# Antibody Fv design against an NlpC/P60 domain-containing protein from Arcobacteraceae

Target: MISRFIGIPFVSKGRTFRGCDCYGLVKLYYKEVLNIEIPETVITAEQPRRTFANYLNEISKNWTSTVPSKNAVVAMAVNAEHPTLITHFAVMIDDKRFIDTRENMSSYLTSINDEKIKNQIKGFYKWQH

Starting design, numbered sequentially along each chain: VH: QVQLVQSGAEVKKPGASVKVSCRASGYTFTEYTIHWVRQAPGQGLEWMGWSNPDNGLTNYTQKFQGRVTLTTDTSINTAYMELSRLRPDDTAVYYCARSKPYNPGLAPFDPWGQGTLVTVSS VL: QSVLTQPPSASGSPGQSVTISCTGTSNFDISNLDVSWYQHHPGKAPKLMIYEDSKRPSGVPDRFSGSKSGNTASLTVSGLQAEDEADYYCNSIGEHNQFVFGGGTKLTVL

The predicted pose of the binder on its target:
């Protein structure tokens, strides 16, 4: 069930249901829901330029831009000092809502129209394989 | 035996505050969240919020923003719900309930406390 | 007014089956979320009957069953008994880890 991805504690570089970060959440979801192993790479707020470079490389190889839809990855820019650097990722559970996680939080359900988040959203991607 | 035991009934005047306690036993208190749910006379169950004794985080509906304070004291395995600026329509039975937040799927509410009647009248 | 809609009442005779529905809205779709069901006798604490749409906790008779199809969850009570007369509430998680109860269904045993 999708609800199993809600309430997971944030752990930097975490990849399990006991704790995950944003990329860990996406990897857990894709493995458990879609049986897809997403490649491991450096995705971290601590290395924003490296993360952005890895994002660009990954979308060119394995992902196609799409509209908000179930299972799409949400790509976000979350650093106000670098508003064009995409460094944060989440996963859609339907055409309106996605599961997100942030430092010092547990994973949670939110809307693409949430006033606090909507301007951070920069794209939606689907796995092309 | 896993158990939640709540403080006794309260009678309050409008404008006052009430603080309901919920003492937990039979499990590791910091591994679960405590939820607060109320039922006004003739009404259904209304979820108010939760507190996480492990990290001190809380969550509650916008309806109670600025009026509810959810706290825990891990030294005595007790959760508290404080509701301020009481109105007559806050008259309800207030329940605490346990939920497991950190496993696949958010766990249901089990067990519940016995309930605390709070009556708000002039 | 809850975003989870239940019929306000349901009834059946002893031994019959009764099904109580719980339907989300387009803006509160439960098809991909877990639904739990609670039995509430007046004057007592609510009791968990079903979690994760269809699972029973220990001590709940197997005549209580849950299912979900699309945006509608269902609680079925078979072999209806007098003690099943109670209010029944569905519950699911919403945005920002907040929870919602359905409006409740009063089950009457005739």

All structures and binding outcomes described here are computed predictions rather than measurements.

## Round 1

Heavy G105->K/L106->F in CDR-H3 accompany light L33->I in CDR-L1. G105 has no stable contact, L106 rests on target I6, and L33 on target L109. The predicted effect is strongly negative. No reliable pose emerges, possibly because the bulkier heavy loop no longer fits.

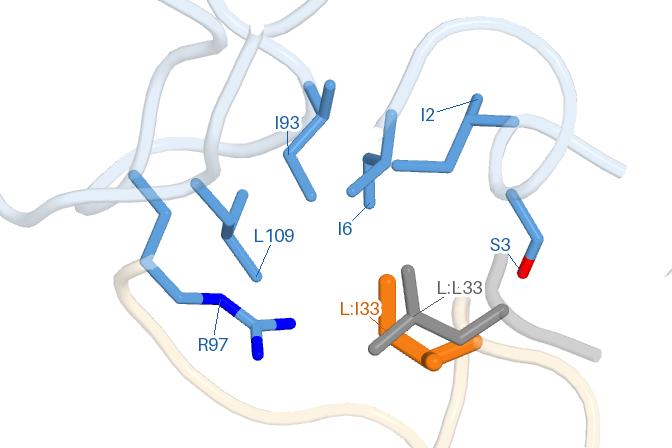
Light L33->I near target I6 and L109, with the old side chain gray, the new one orange and target residues blue. The close-ups each come from a single predicted structure, whose polar contacts are dashed; the description keeps to bonds found in a majority of the models.

## Round 2

The mutations are light N27->H/D29->E/D34->S. N27 grazes target K96, while D29 and D34 form backbone hydrogen bonds to target R97 and S3; D34 also packs against M1 and S3. The variant underperforms in silico. Both bonds survive and the heavy loop gains packing, but S34 loses the aspartate's packing and E29 lies near target D94, suggesting charge repulsion.

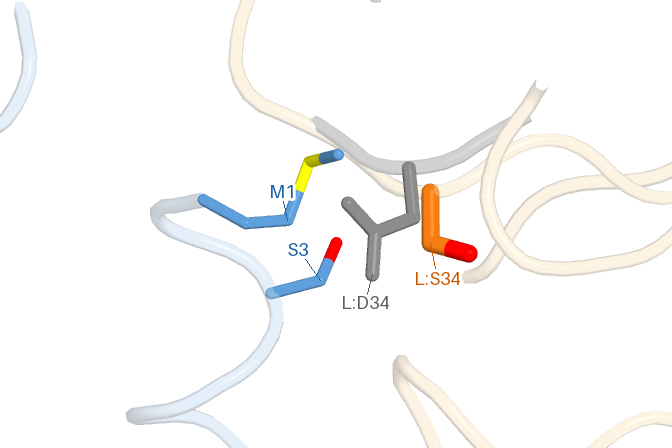
Light D34->S with target M1 and S3.

## Round 3

Light F28->L/L33->D alter a residue brushing target R97 and one lying against target L109. The result is far inferior by the score. Its placement is uncertain; a carboxylate beside a hydrophobic leucine is a plausible cost.

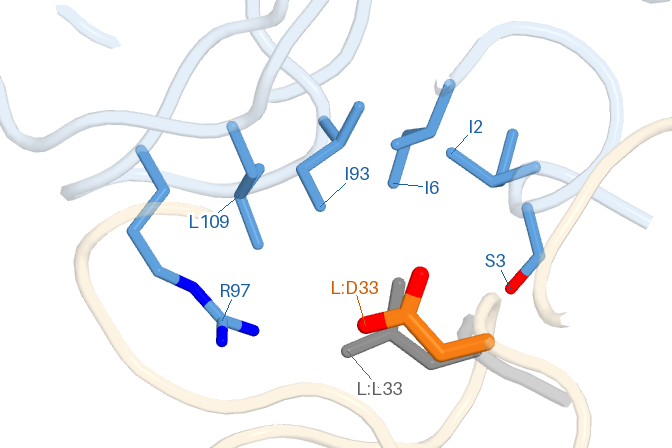
Light L33->D, overlaid on the earlier pose, near target I6 and L109.

## Round 4

Heavy S99->M/P101->T/P104->E rework CDR-H3. S99 holds no steady contact, P101 skims target I6 and G7, and P104 packs against target R4. The combination is computed to be highly unfavorable. Although glutamate could pair with arginine, no dependable pose forms, leaving the cause unresolved.

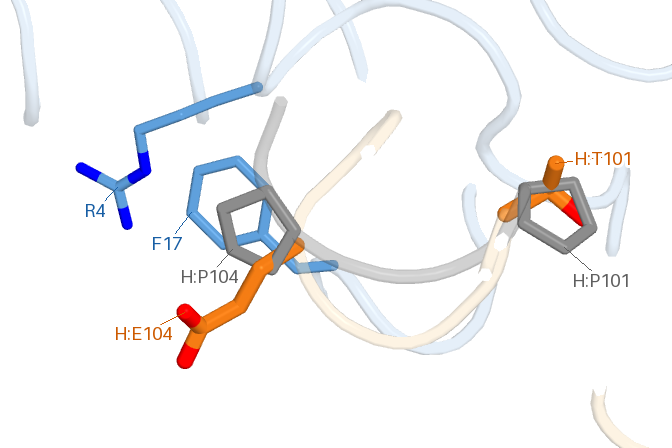
Heavy P101->T/P104->E with target R4 and F17.

## Round 5

Heavy G105->A joins light S26->N/F28->L. G105 lacks a stable partner, S26 makes a backbone hydrogen bond to target K96, and F28 grazes target R97. The variant underperforms badly in silico and cannot be placed confidently. Both G105 and F28 were altered in earlier setbacks, so either may support loop shape.

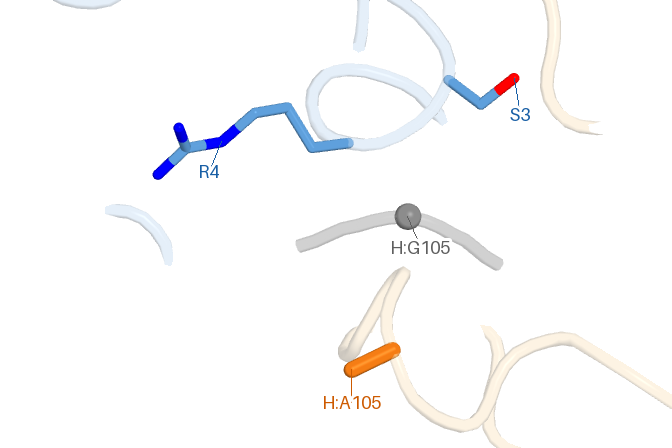
Heavy G105->A, overlaid on the earlier pose, beside target S3 and R4.

## Round 6

Heavy Y102->F/G105->S come with light S26->T. Y102 lies on target P9, G105 has no steady contact, and S26 bonds to target K96. The predicted effect is negative. F102 retains the packing and S105 adds nothing, while T26 only brushes K96, making the lost hydrogen bond a likely contributor.

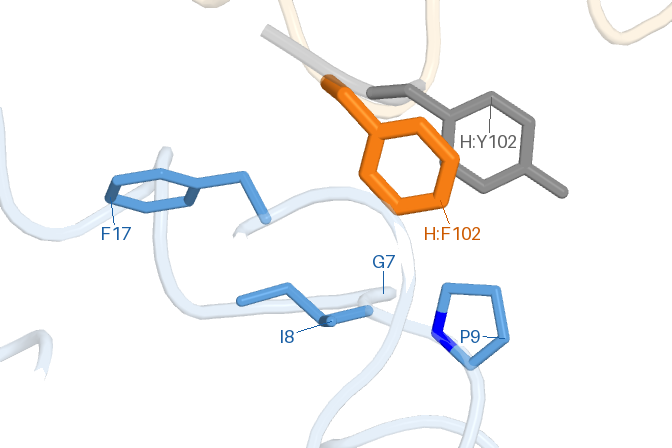
Heavy Y102->F near target P9, with the old binder overlaid on the new pose.

## Round 7

Heavy G105->D is paired with light N32->L. G105 has no stable contact, whereas N32 hydrogen-bonds to target K70 and the backbone of target I93. This design is inferior by the score. L32 packs and pairs backbones with target I2 but loses both original bonds, and D105 finds no partner. Light N97 gains a bond to target S106, but light S26 releases K96 and light D29 nears target D94. Hydrophobic contact apparently fails to replace the polar network.

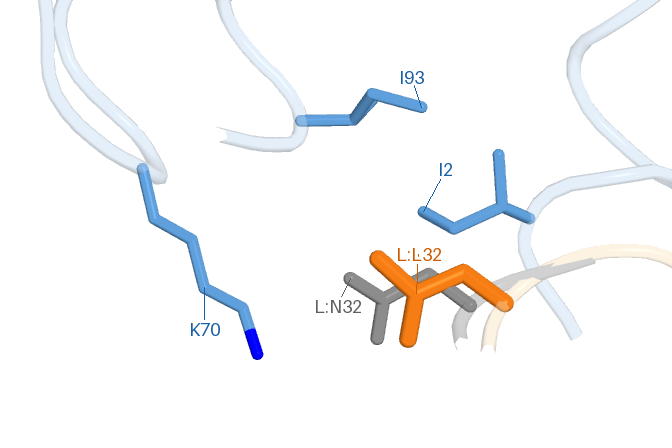
Light N32->L among target I2, K70 and I93.

## Round 8

In light N27->G/D34->L, the asparagine grazes target K96, and the aspartate contacts target M1 and S3. The pair is computed to be very unfavorable. No credible pose remains; leucine may suit the target's polar amino terminus poorly, or glycine may loosen CDR-L1.

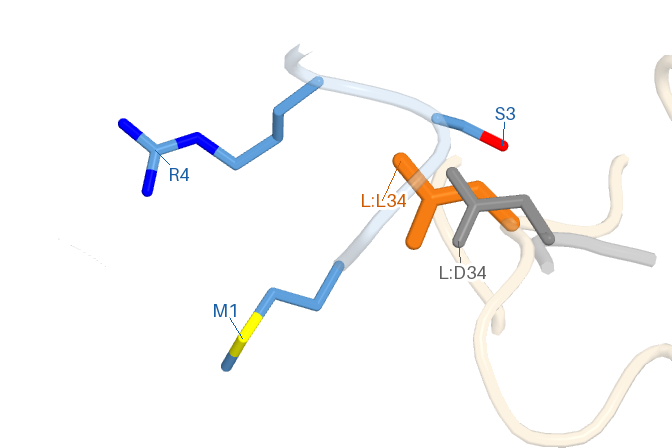
Light D34->L with target M1, S3 and R4.

## Round 9

Heavy Y102->V accompanies light N32->R/N97->P. Y102 contacts target P9, N32 bonds to target K70 and I93, and N97, in CDR-L3, bonds to the target S107 backbone and packs against Y108. The predicted effect is sharply negative, with no trustworthy pose. Arginine could repel K70, and proline lacks asparagine's hydrogen-bonding amide.

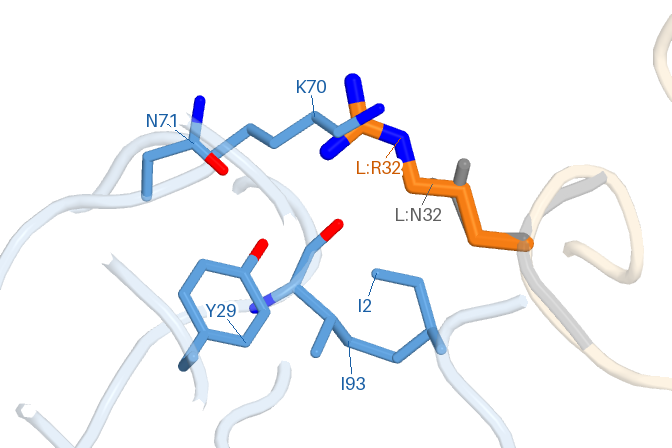
Light N32->R, overlaid on the earlier pose, near target K70 and I93.

## Round 10

Heavy P101->F/light N97->M replace a proline skimming target I6 and G7 and the asparagine engaging target S107 and Y108. The variant is much inferior by the score. Its pose is unresolved, but methionine, like proline, cannot supply a side-chain bond to S107, which may matter.

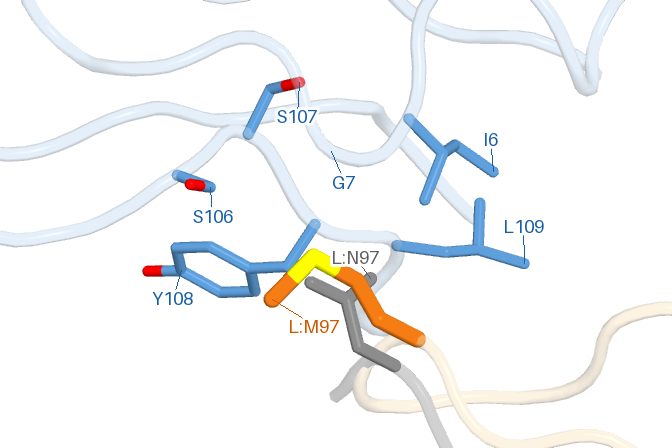
Light N97->M beside target S107 and Y108.

## Round 11

Heavy Y102->G/P104->I/P108->I change residues resting on target P9, on target R4, and on nothing steadily, respectively. The variant outperforms the working design in silico and replaces it. G102 and I108 hold no stable contacts, I104 brushes target I6 and G7, and heavy L106 gains packing on target S3. Adding a glycine and removing two prolines may let CDR-H3 settle differently, though no mutation can be credited alone.

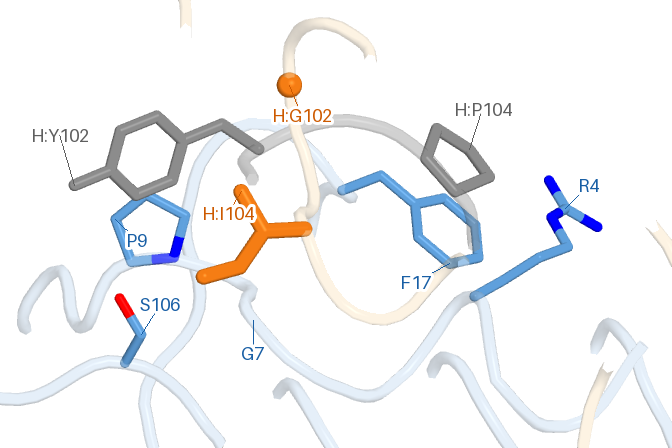
Heavy Y102->G/P104->I with target R4, G7 and P9.

## Round 12

Next come heavy P101->T/N103->E. In the working design, P101 has no steady contact and N103 hydrogen-bonds to the target R4 backbone. The predicted effect is strongly positive, and both mutations are carried forward. T101 merely grazes target G7 and E103 has no stable partner, but heavy I104 now packs on G7 and heavy G105 gains a backbone bond to target S3. The benefit therefore seems indirect, through loop conformation. P101->T also appeared in round 4, so its value may depend on its neighbors.

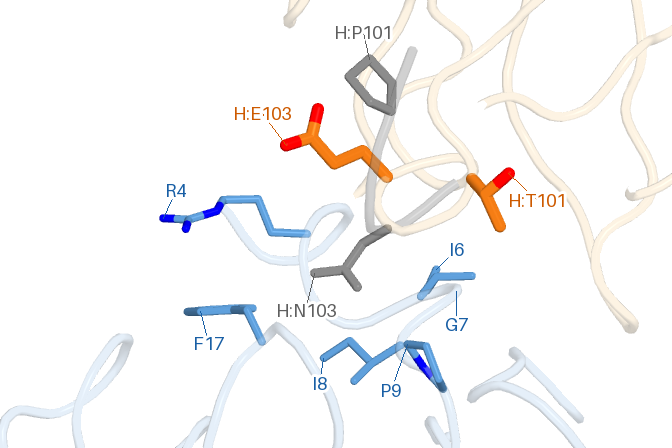
Heavy P101->T/N103->E near target R4, I6 and G7.

## Round 13

The mutations are heavy G105->S/L106->E. G105 now makes backbone bonds with target S3 and I6, and L106 packs against target S3 and R4. They are computed to be markedly unfavorable. S105 touches R4 but loses both bonds, and E106 scarcely reaches S3. Light D34 gains bonds to S3, yet heavy I104, light S26 and light N32 each lose a contact. The close approach probably needs glycine's small size and leucine's packing.

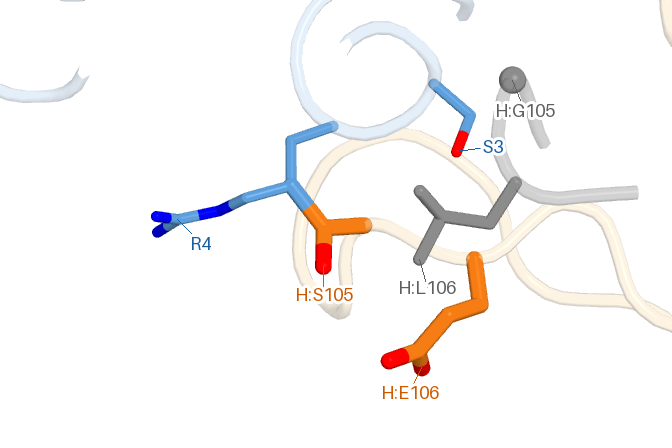
Heavy G105->S/L106->E near target S3 and R4, with the old binder overlaid on the new pose.

## Round 14

Heavy G102->P/L106->A join light E95->D. G102 skims target I6, G7 and I8, L106 rests on target S3 and R4, and E95 on target L109 and T110. The variant substantially underperforms in silico. D95 preserves its packing, but P102 and A106 hold no contacts, heavy G105 loses its S3 bond, and light D29 approaches target D94. Despite an added bond from light S26 to target K96, a stiffer, less well packed CDR-H3 probably costs more.

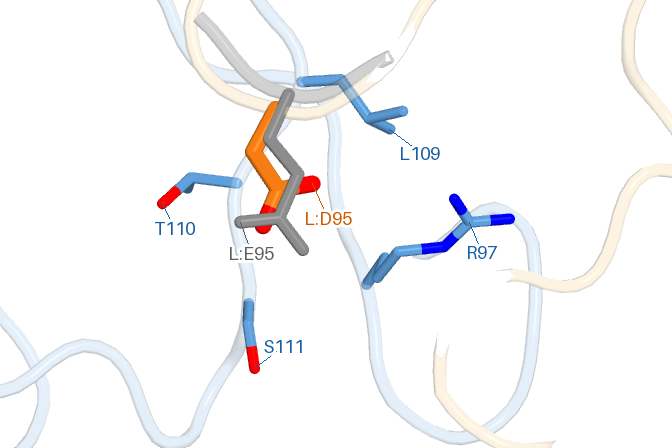
Light E95->D beside target L109 and T110.

## Round 15

Light D34->H/I93->W/E95->Y replace residues contacting target S3, I6, and L109 with T110, respectively. The predicted effect is heavily negative. No convincing pose is found, perhaps because three rings overcrowd the interface.

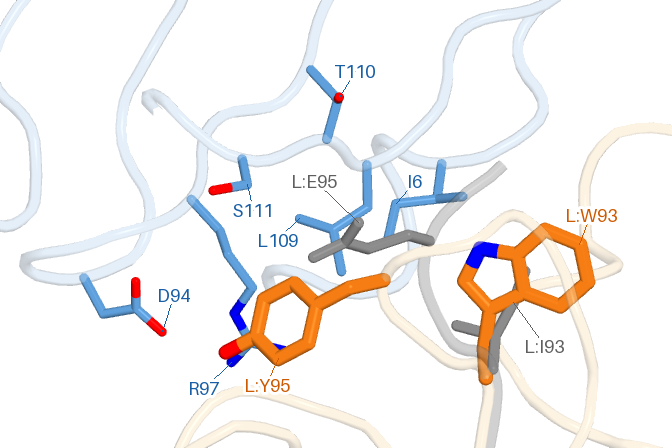
Light I93->W/E95->Y, overlaid on the earlier pose, near target I6, L109 and T110.

## Round 16

Heavy G105->V accompanies light F28->H/D34->V. G105 bonds to target S3 and I6, F28 grazes target R97, and D34 bonds and packs with S3. The design is far inferior by the score and lacks a reliable pose. Branched valines may obstruct both backbone approaches to S3.

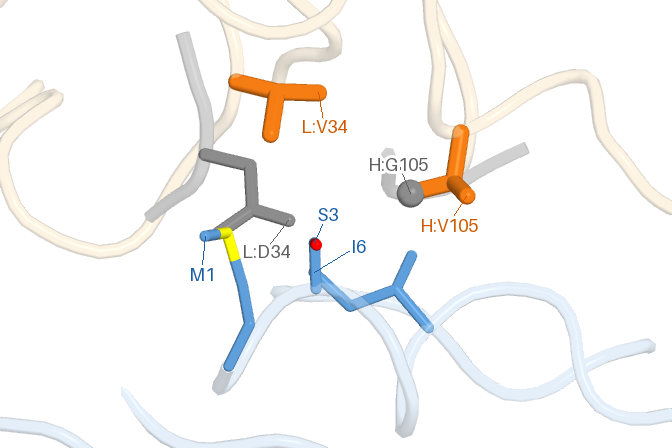
Heavy G105->V/light D34->V with target M1, S3 and I6.

## What the predictions favor

The best design, from round 12, carries heavy P101->T/Y102->G/N103->E/P104->I/P108->I and the original light chain. It is far superior to the start by the score, with a confidently modelled interface.

Final design: VH: QVQLVQSGAEVKKPGASVKVSCRASGYTFTEYTIHWVRQAPGQGLEWMGWSNPDNGLTNYTQKFQGRVTLTTDTSINTAYMELSRLRPDDTAVYYCARSKTGEIGLAIFDPWGQGTLVTVSS VL: QSVLTQPPSASGSPGQSVTISCTGTSNFDISNLDVSWYQHHPGKAPKLMIYEDSKRPSGVPDRFSGSKSGNTASLTVSGLQAEDEADYYCNSIGEHNQFVFGGGTKLTVL

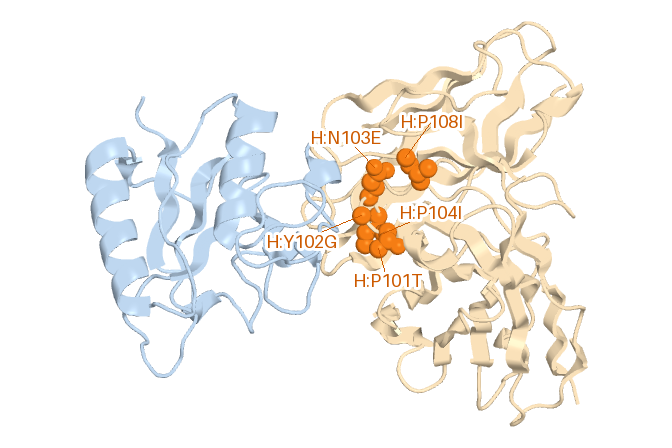
The final complex, with the target pale blue, the binder pale orange and mutated side chains as orange spheres.

Along target S3 to G7, the predictions favor a less proline-rich CDR-H3, with glycine at heavy 105 for backbone bonding between aliphatic heavy I104 and L106. Packing on target P9 appears dispensable.

The light chain supplies a largely polar framework of contacts: S26 and D29 bond to target K96 and R97, N32 to target K70 and I93, and D34 to target S3. Light E95, H96 and N97 follow the target strand from S107 to T110, with H96 also bonding to target D114. Light L33 and I93 add aliphatic packing on target I93 and I6, respectively.

Because mutations always came in groups, the cautions are inferences. The predictions argue against any side chain at heavy 105, shrinking or charging heavy L106, replacing the amides of light N32 and N97, substituting light D34, crowding CDR-L3 with aromatic rings, and bringing acidic groups closer to target D94.